How does a protein grip a surface that is mostly polar? This site, on a carboxypeptidase regulatory-like domain-containing protein from Bythopirellula, mixes strands and loops bearing acidic side chains, arginines and a few hydrophobic groups. Any polar group that a binder buries gives up water and needs a partner in return.

The target: MVAAILTASCGGCGSSDRSVVTGHVIRADGSPLALARVIAVSSDGDKTAYASTDTDGSYEITLGSEARGIPPGTYSVYLIEDRGVEEGKMKRTIAKKYTDPNTSGLSIDVVAGESKVFDITTDPP

The starting binder, a nanobody: QVQLVESGGGLVQAGGSLRLSCAASGFTDSNYFVYWYRQAPGKEREWVAAIKWSSGGSEYADSVKGRFTISRDNAKNTVYLQMNSLKPEDTAVYYCYVTTPYEYWGQGTQVTVSA

The two are predicted to dock like this:
């Protein structure tokens, strides 16, 4: 990699070094995982990006700012189902391993200036 | 920075209606759900409904489908829960909730449905 490109000297030019990350979260049976958070933690632990899945399972990850996209880097991904308790009963619809970034097996490599689609198919509980 | 203020609770007869409001401020983007939860005496807090702020996509717990409607007013940064055909079983404190990914809960508004 040419050093001048890496130095793209504009370390403060946020938008030019961000990439949009989108995708769908779908269960093994083809049903969408709605009402869930997709949480991406950078490998240095410095950044936490997130999205909430829509009714069709779609999401777009952000850092919680109005600017789109997230910085380049490697992110460990995990999922949280936000329904929790319904009618007095705890509900889990995906495998427990997805609830922890260290066990989920999900990772995104984000490259500057390149939009990414990251589709997730989950195992059952 | 995020503040959630519920209002609109009260006492109503079974079969009646109430509209709850959740006024929200301090949002930094639109890429999350606003939720209603409720907690009846002696029970765990349970999910009722949710709306995705950006799209208006909504979901409901089975116990309220067809009776409750969640909606939003973008100009007022407010989410509503229209509760129709109320039953005594709907008696609870109703909470507004958001996560980004920090959790924010409102203080709750009491709904009491008399037989």
């Amino acid at each position: 990699m040419v050093a001048a490109i890496l130095t793209a000297s504009c370390g403060g030019c946020g938008s030019s070094d961000r990439s949009v990350v989108t995708g769908h979260v779908i269960r093994a049976d083809g049903s969408p995982l709605a009402l869930a958070r997709v949480i991406a933690v950078s490998s240095d632990g410095d950044k936490t990006a997130y999205a909430s899945t829509d009714t069709d399972g779609s999401y777009e990850i952000t850092l919680g700012s109005e600017a789109r996209g997230i910085p380049p880097g490697t992110y460990s991904v995990y999922l949280i189902e936000d329904r929790g308790v319904e009618e007095g009963k705890m509900k889990r619809t995906i495998a427990k391993k997805y609830t922890d970034p260290n066990t989920s097996g999900l990772s995104i490599d984000v490259v500057a200036g390149e939009s990414k689609v990251f589709d997730i198919t989950t195992d059952p509980p | 920075q995020v503040q959630l203020v519920e209002s609109g609770g009260g006492l109503v007869q079974a079969g009646g209606s109430l509209r709850l409001s959740c006024a929200a401020s301090g949002f930094t983007d639109s890429n999350y759900f606003v939720y209603w939860y409720r907690q009846a005496p002696g029970k765990e807090r349970e999910w009722v409904a949710a709306i995705k702020w950006s799209s208006g996509g909504s979901e409901y717990a089975d116990s309220v489908k067809g009776r409750f409607t969640i909606s939003r007013d973008n100009a007022k940064n407010t989410v509503y829960l229209q509760m129709n055909s109320l039953k005594p079983e709907d008696t609870a404190v109703y909470y507004c909730y958001v996560t980004t990914p920090y959790e924010y809960w409102g203080q709750g508004t009491q709904v009491t449905v008399s037989a």

Numbering runs sequentially along each chain, without an antibody scheme. Every structure and outcome here is a model's prediction, plausible but unverified by experiment.

## Round 1: Thr99Gly

Q: Is the Thr99Gly variant expected to keep, gain or lose binding?

A: It is likely to lose binding. Binder Thr99, in CDR3, rests against target Arg37 and hydrogen-bonds to it. Glycine has no side chain to do either, which may explain why the variant finds no reliable pose. The starting design remains the running best.

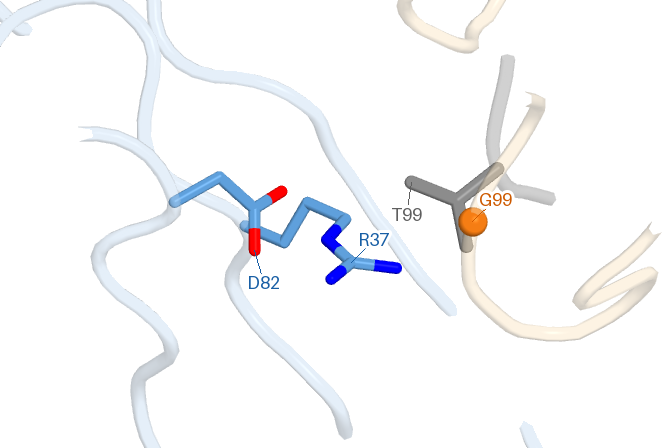
Thr99Gly near target Arg37 and Asp82, with the old side chain gray, the new one orange and target residues blue. Only one of the repeated predictions is pictured each time, with dashes for its possible hydrogen bonds; the text counts only contacts that most of the models share.

## Round 2: Asp29Tyr, Asn31Trp, Gly57His

Q: Is predicted binding preserved with Asp29Tyr, Asn31Trp and Gly57His?

A: No, it is greatly reduced. In CDR1, binder Asn31 hydrogen-bonds to the backbone of target Glu60, while Asp29, like Gly57 in CDR2, only grazes the target. Bulky rings may crowd CDR1, but the variant cannot be placed with confidence and is dropped.

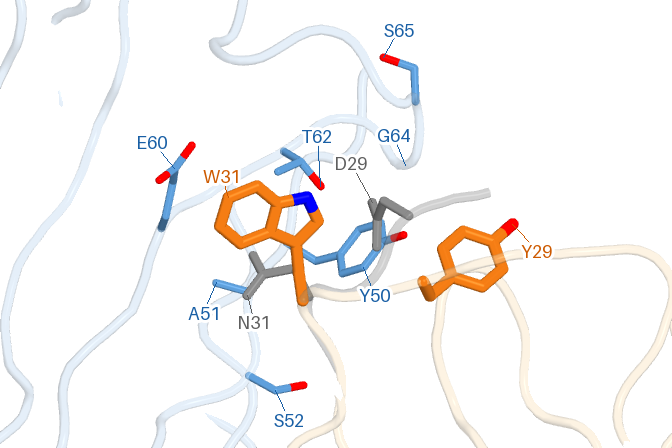
Asp29Tyr and Asn31Trp, laid onto the earlier pose, near target Tyr50, Glu60 and Ser65.

## Round 3: Asp29Phe, Asn31Asp, Gly57Asp

Q: Imagine the running best with Asp29Phe, Asn31Asp and Gly57Asp. How would its affinity compare?

A: Predicted affinity is far lower, and no clear pose emerges. Aspartate resembles binder Asn31 in shape but cannot donate a side-chain hydrogen bond, and it would put negative charge near target Glu60. The other mutations may also contribute, and none is kept.

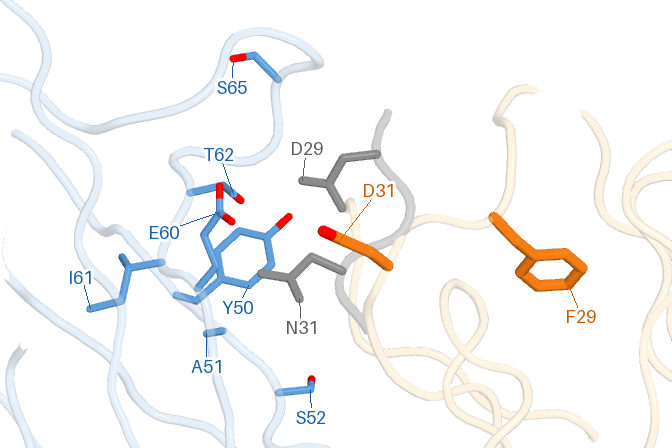
Asn31Asp and Asp29Phe, laid onto the earlier pose, near target Tyr50, Glu60 and Thr62.

## Round 4: Asp29Ser, Phe33Ala, Tyr35Arg

Q: Is the computed effect of Asp29Ser, Phe33Ala and Tyr35Arg on affinity positive, negative or null?

A: Strongly positive, and this CDR1 variant becomes the running best. Binder Tyr35 hydrogen-bonds to target Asp82; arginine makes a salt bridge there and also bonds to the backbone of target Leu35. Binder Ala33 gives up phenylalanine's packing against target Leu35 and Asp54, but its backbone bonds to target Ser52. Binder Ser29 meets target Ser65.

A few contacts outside CDR1 are lost, while binder Asn31 gains contacts with target Tyr50, Ala51 and Thr62. The loop seems to settle closer to the target's strands.

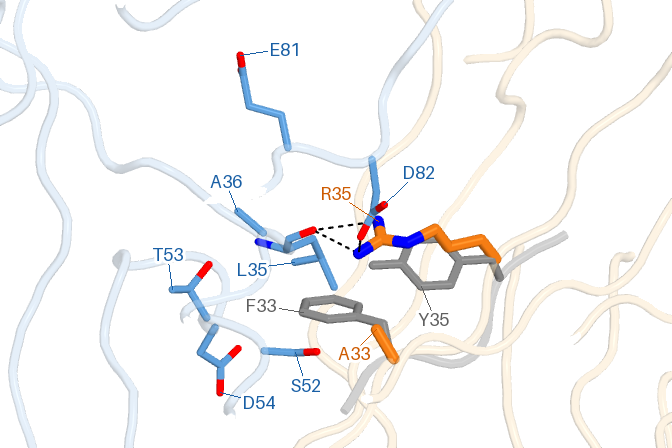
Tyr35Arg and Phe33Ala near target Leu35, Ser52, Asp54 and Asp82.

## Round 5: Ser29Asp

Q: True or false: Ser29Asp strengthens predicted binding.

A: True, and it is carried forward. The restored binder Asp29 still touches target Ser65, now lies against target Gly64 and Tyr50, and hydrogen-bonds to that tyrosine. Binder Asn31 adds a backbone-to-backbone bond with target Ser52. Since undoing Asp29Ser helps, the previous gain appears to come from Phe33Ala, Tyr35Arg or both.

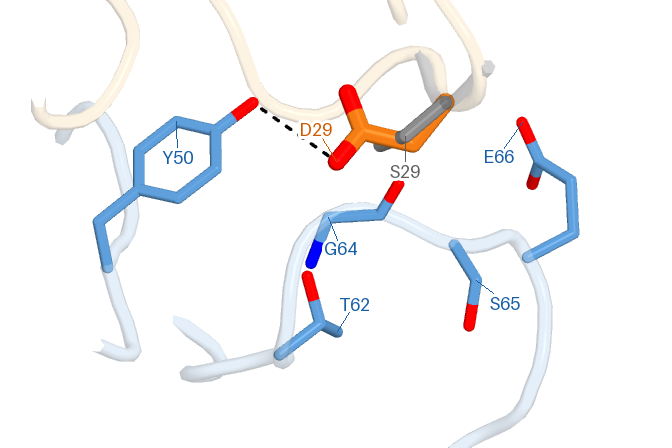
Ser29Asp near target Tyr50, Gly64 and Ser65.

## Round 6: Asn31Gly, Arg35Ile, Glu59Phe

Q: How does the Asn31Gly, Arg35Ile, Glu59Phe variant stack up against the running best?

A: Far behind in predicted binding, with no dependable pose. It removes the amide of binder Asn31 and the salt bridge to target Asp82, and puts a ring where binder Glu59, in CDR2, meets target Ala34 and Leu35. Any of these could be costly.

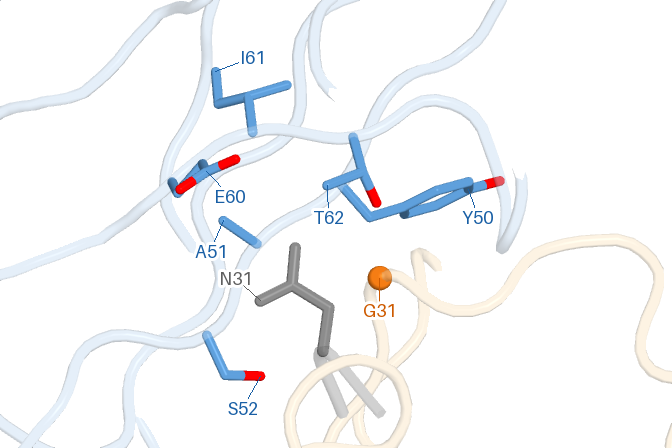
Asn31Gly near target Tyr50, Ser52, Glu60 and Thr62.

## Round 7: Asp29Phe

Q: Should we expect Asp29Phe to keep, gain or lose binding?

A: It is likely to lose a great deal. Phenylalanine cannot replace the hydrogen bond from binder Asp29 to target Tyr50, and may be too large beside target Gly64 and Ser65. Without a settled pose, this remains an inference. Aspartate stays.

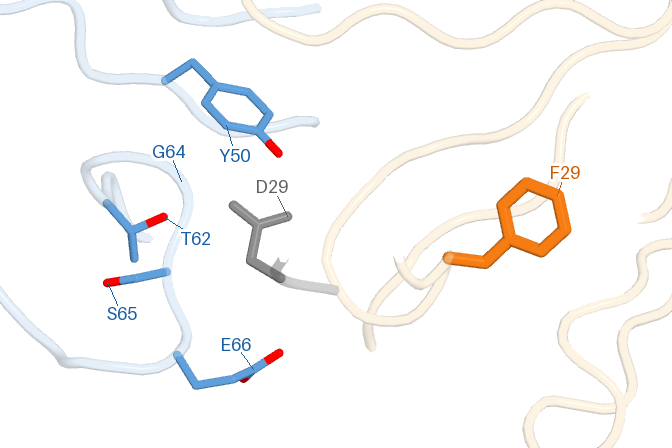
Asp29Phe, laid onto the earlier pose, near target Tyr50, Gly64 and Ser65.

## Round 8: Asn31Phe

Q: Is modelled binding preserved in the Asn31Phe variant?

A: No, it falls sharply, and the pose becomes uncertain. Binder Asn31 hydrogen-bonds to target Thr62 and to the backbones of target Tyr50, Ser52 and Glu60. This lone mutation shows that the position matters, probably because a large nonpolar ring cannot satisfy such a snug polar niche.

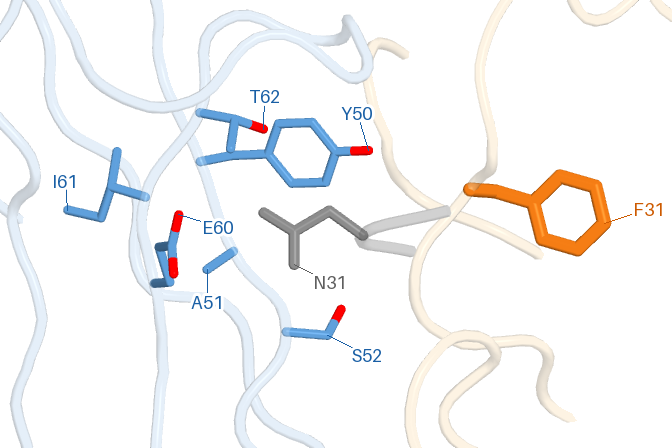
Asn31Phe, laid onto the earlier pose, near target Tyr50, Ser52, Glu60 and Thr62.

## Round 9: Asn31Ile, Tyr97Asn, Thr99Gln

Q: Picture the running best changed only by Asn31Ile, Tyr97Asn and Thr99Gln. How would its affinity compare?

A: It is predicted to be much lower, with no convincing placement. In CDR3, binder Tyr97 only brushes target Arg37 and Asp82, and binder Thr99 leans on that arginine. Losing the amide of binder Asn31 is a plausible cause, though it is not isolated here.

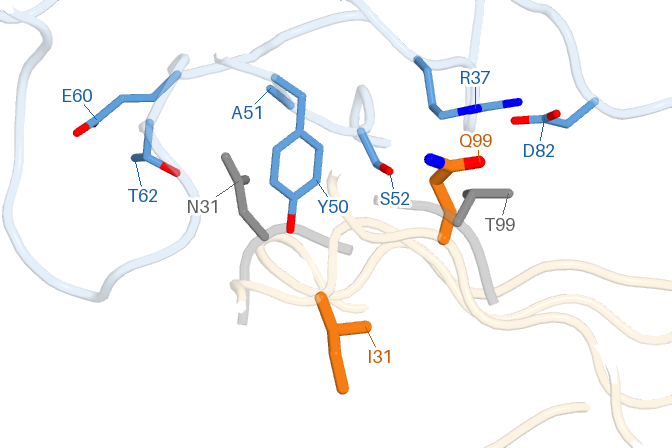
Asn31Ile and Thr99Gln, laid onto the earlier pose, near target Arg37, Tyr50 and Thr62.

## Round 10: Thr99Gly, Tyr102Val

Q: Is the predicted effect of Thr99Gly with Tyr102Val positive, negative or null?

A: Positive, giving a new running best. Both CDR3 positions lose contact: binder Gly99 only skims target Arg37, and binder Val102 loses tyrosine's faint touch on it. Yet binder Tyr97 now hydrogen-bonds to that arginine, perhaps because smaller neighbours let the loop rearrange.

Thr99Gly alone fares worse in round 1, where the threonine still hydrogen-bonds to target Arg37. Either the altered background or Tyr102Val could explain the reversal.

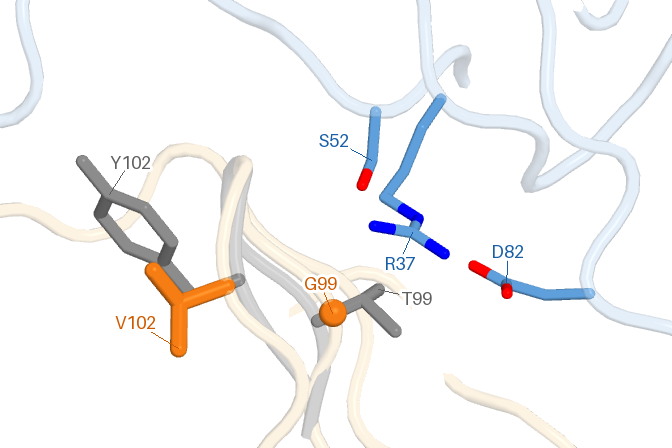
Thr99Gly and Tyr102Val near target Arg37, Ser52 and Asp82.

## Round 11: Asn31Ala, Tyr97Trp, Gly99Asn

Q: True or false: Asn31Ala, Tyr97Trp and Gly99Asn together strengthen predicted binding.

A: False; it gets much weaker. Binder Ala31 holds none of asparagine's contacts, binder Trp97 loses tyrosine's bonds to target Arg37 and Asp82, and binder Asn99 hardly reaches the target. The variant seems to shed hydrogen bonds with nothing in return.

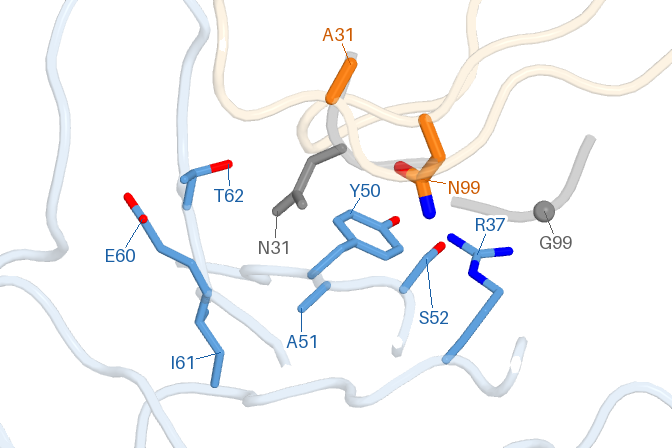
Asn31Ala and Gly99Asn near target Arg37, Tyr50, Glu60 and Thr62.

## Round 12: Ser58Arg, Tyr97Phe

Q: Where does the Ser58Arg, Tyr97Phe variant stand against the running best?

A: Roughly level in predicted binding, and it is not adopted. Binder position 58, in CDR2, stays at the fringe near target Leu35 and Thr55. Binder Phe97 still lies against target Asp82 but loses tyrosine's hydrogen bonds, suggesting that they contribute little.

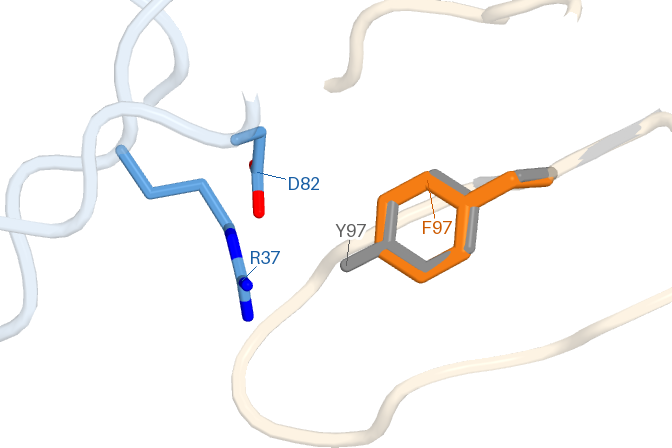
Tyr97Phe near target Arg37 and Asp82.

## Round 13: Thr28Asn

Q: Would Thr28Asn be expected to keep, gain or lose binding?

A: It is likely to keep it. Binder Thr28, in CDR1, bonds to the backbone of target Gly64, whereas asparagine pairs its own backbone with that of target Glu66. The trade looks even, and threonine stays.

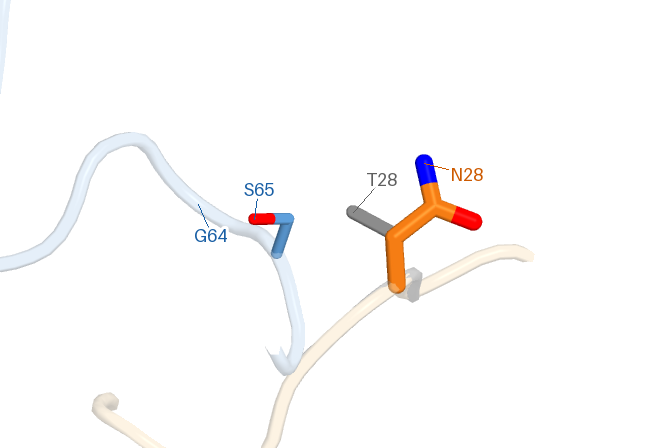
Thr28Asn near target Gly64 and Ser65.

## Round 14: Asn31Gln, Ile51Glu, Ser55Asp

Q: Does predicted binding survive Asn31Gln, Ile51Glu and Ser55Asp?

A: It is heavily reduced, and no trustworthy pose remains. Glutamine keeps the amide of binder Asn31 but may overshoot its partners. In CDR2, binder Ser55 hydrogen-bonds to target Asp54, which aspartate could repel, and charging the barely engaged binder Ile51 might disturb the fold. These explanations cannot be separated.

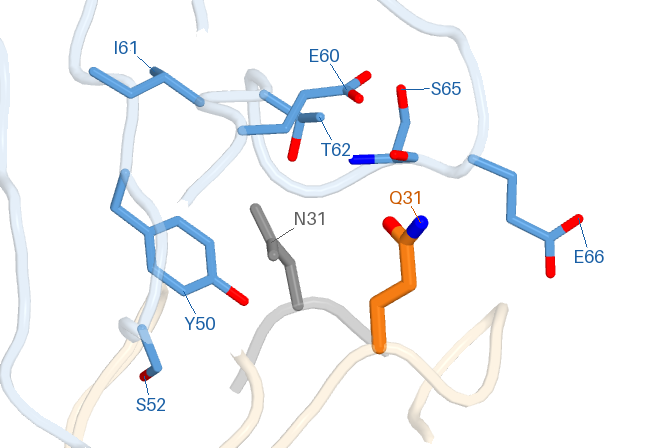
Asn31Gln, laid onto the earlier pose, near target Tyr50, Ser52, Glu60 and Thr62.

## Round 15: Thr100Ser

Q: Imagine a binder that differs from the running best only by Thr100Ser. How would its affinity compare?

A: Its computed affinity is lower. Serine still touches target Tyr50, but the bond from the backbone of binder Thr100 to target Arg37 disappears, and binder Arg35 now sits near that like charge. Threonine's methyl group may help hold CDR3 in shape.

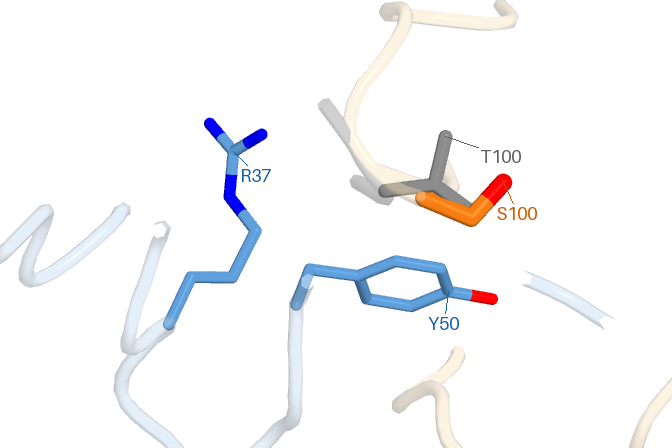
Thr100Ser near target Arg37 and Tyr50.

## Round 16: Tyr32Phe, Lys52Ser, Gly99Asp

Q: Is the modelled effect of Tyr32Phe, Lys52Ser and Gly99Asp positive, negative or null?

A: Strongly negative, even though binder Asp99 forms a salt bridge with target Arg37. Binder position 32 stays peripheral, while binder positions 52 and 31 both lose their bonds to the backbone of target Ser52. The new charge pair apparently cannot make up for a looser hold on that strand.

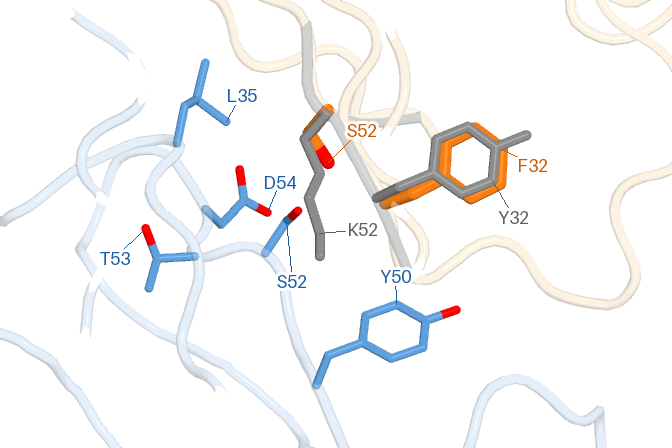
Lys52Ser and Tyr32Phe near target Tyr50, Ser52 and Asp54.

## Round 17: Thr28Arg, Lys52Asn, Tyr97Glu

Q: True or false: Thr28Arg, Lys52Asn and Tyr97Glu improve predicted binding.

A: False; it is essentially unchanged, and the running best stands. Binder Asn52 keeps lysine's bond to the backbone of target Ser52 and adds another to that of target Thr53. This may offset binder Arg28 losing the bond to target Gly64, and binder Glu97 facing the like-charged target Asp82.

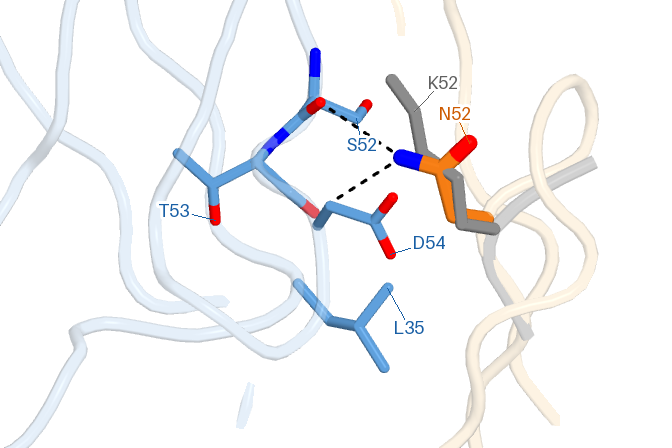
Lys52Asn near target Ser52, Thr53 and Asp54.

## Round 18: Asn31His, Lys52Leu, Gly99Asp

Q: How does the Asn31His, Lys52Leu, Gly99Asp variant compare with the running best?

A: Far behind in predicted binding. Binder His31 scarcely meets asparagine's partners, binder Leu52 trades its hydrogen bond for packing against target Asp54, and binder Asp29 and Ala33 lose their hydrogen bonds too. Contacts from binder Asp99 to target Arg37 and Ser52 seem unable to compensate.

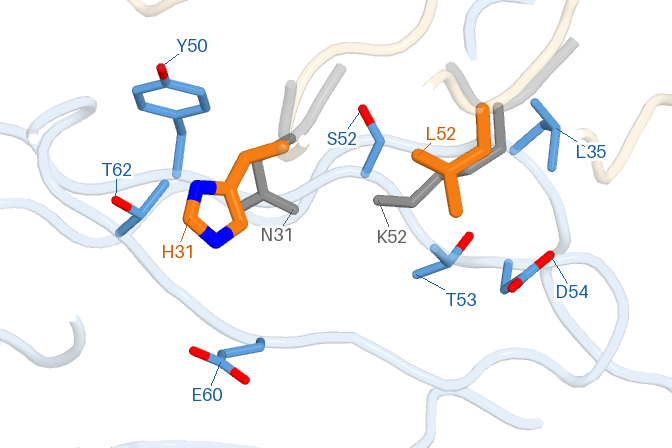
Asn31His and Lys52Leu near target Ser52, Asp54, Glu60 and Thr62.

## What this target wants

The overall best is the round 10 design, which carries Phe33Ala, Tyr35Arg, Thr99Gly and Tyr102Val. It has a confidently modelled interface and is predicted to bind far better than the start.

Its sequence: QVQLVESGGGLVQAGGSLRLSCAASGFTDSNYAVRWYRQAPGKEREWVAAIKWSSGGSEYADSVKGRFTISRDNAKNTVYLQMNSLKPEDTAVYYCYVGTPVEYWGQGTQVTVSA

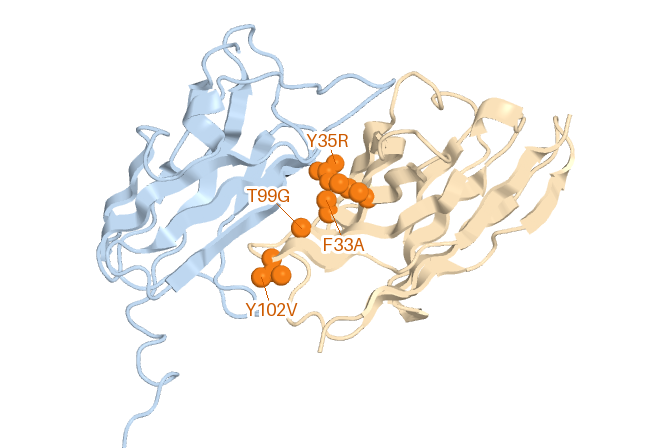
The final complex, with the target pale blue, the binder pale orange and side chains that differ from the start as orange spheres.

The predictions favor a binder that hydrogen-bonds closely to the target's strands, especially their backbone. Binder Asn31 is central, and every variant replacing it fares far worse, although only phenylalanine is tried alone. At binder position 29, aspartate bonded to target Tyr50 beats serine and far outdoes phenylalanine. Binder Ala33 and Arg35 are favored as a pair: a small residue by target Ser52 and a positive charge for target Asp82. Binder position 52 appears to need a donor that reaches the backbone of target Ser52, as lysine and asparagine do.

In the binder's CDR3, the predictions favor Thr100 against target Tyr50 and, with the remodelled CDR1, the smaller Gly99 and Val102 together. Binder positions 28, 58 and 97 tolerate some change. Binder framework residues Tyr37, Glu46 and Trp47 hold the target loop from Asp82 to Glu87, but their preferences are untested.

The changes to avoid are bulky rings at binder positions 29 and 31, trimming binder Thr100 to serine, and adding a salt bridge at the expense of hydrogen bonds to the target's backbone.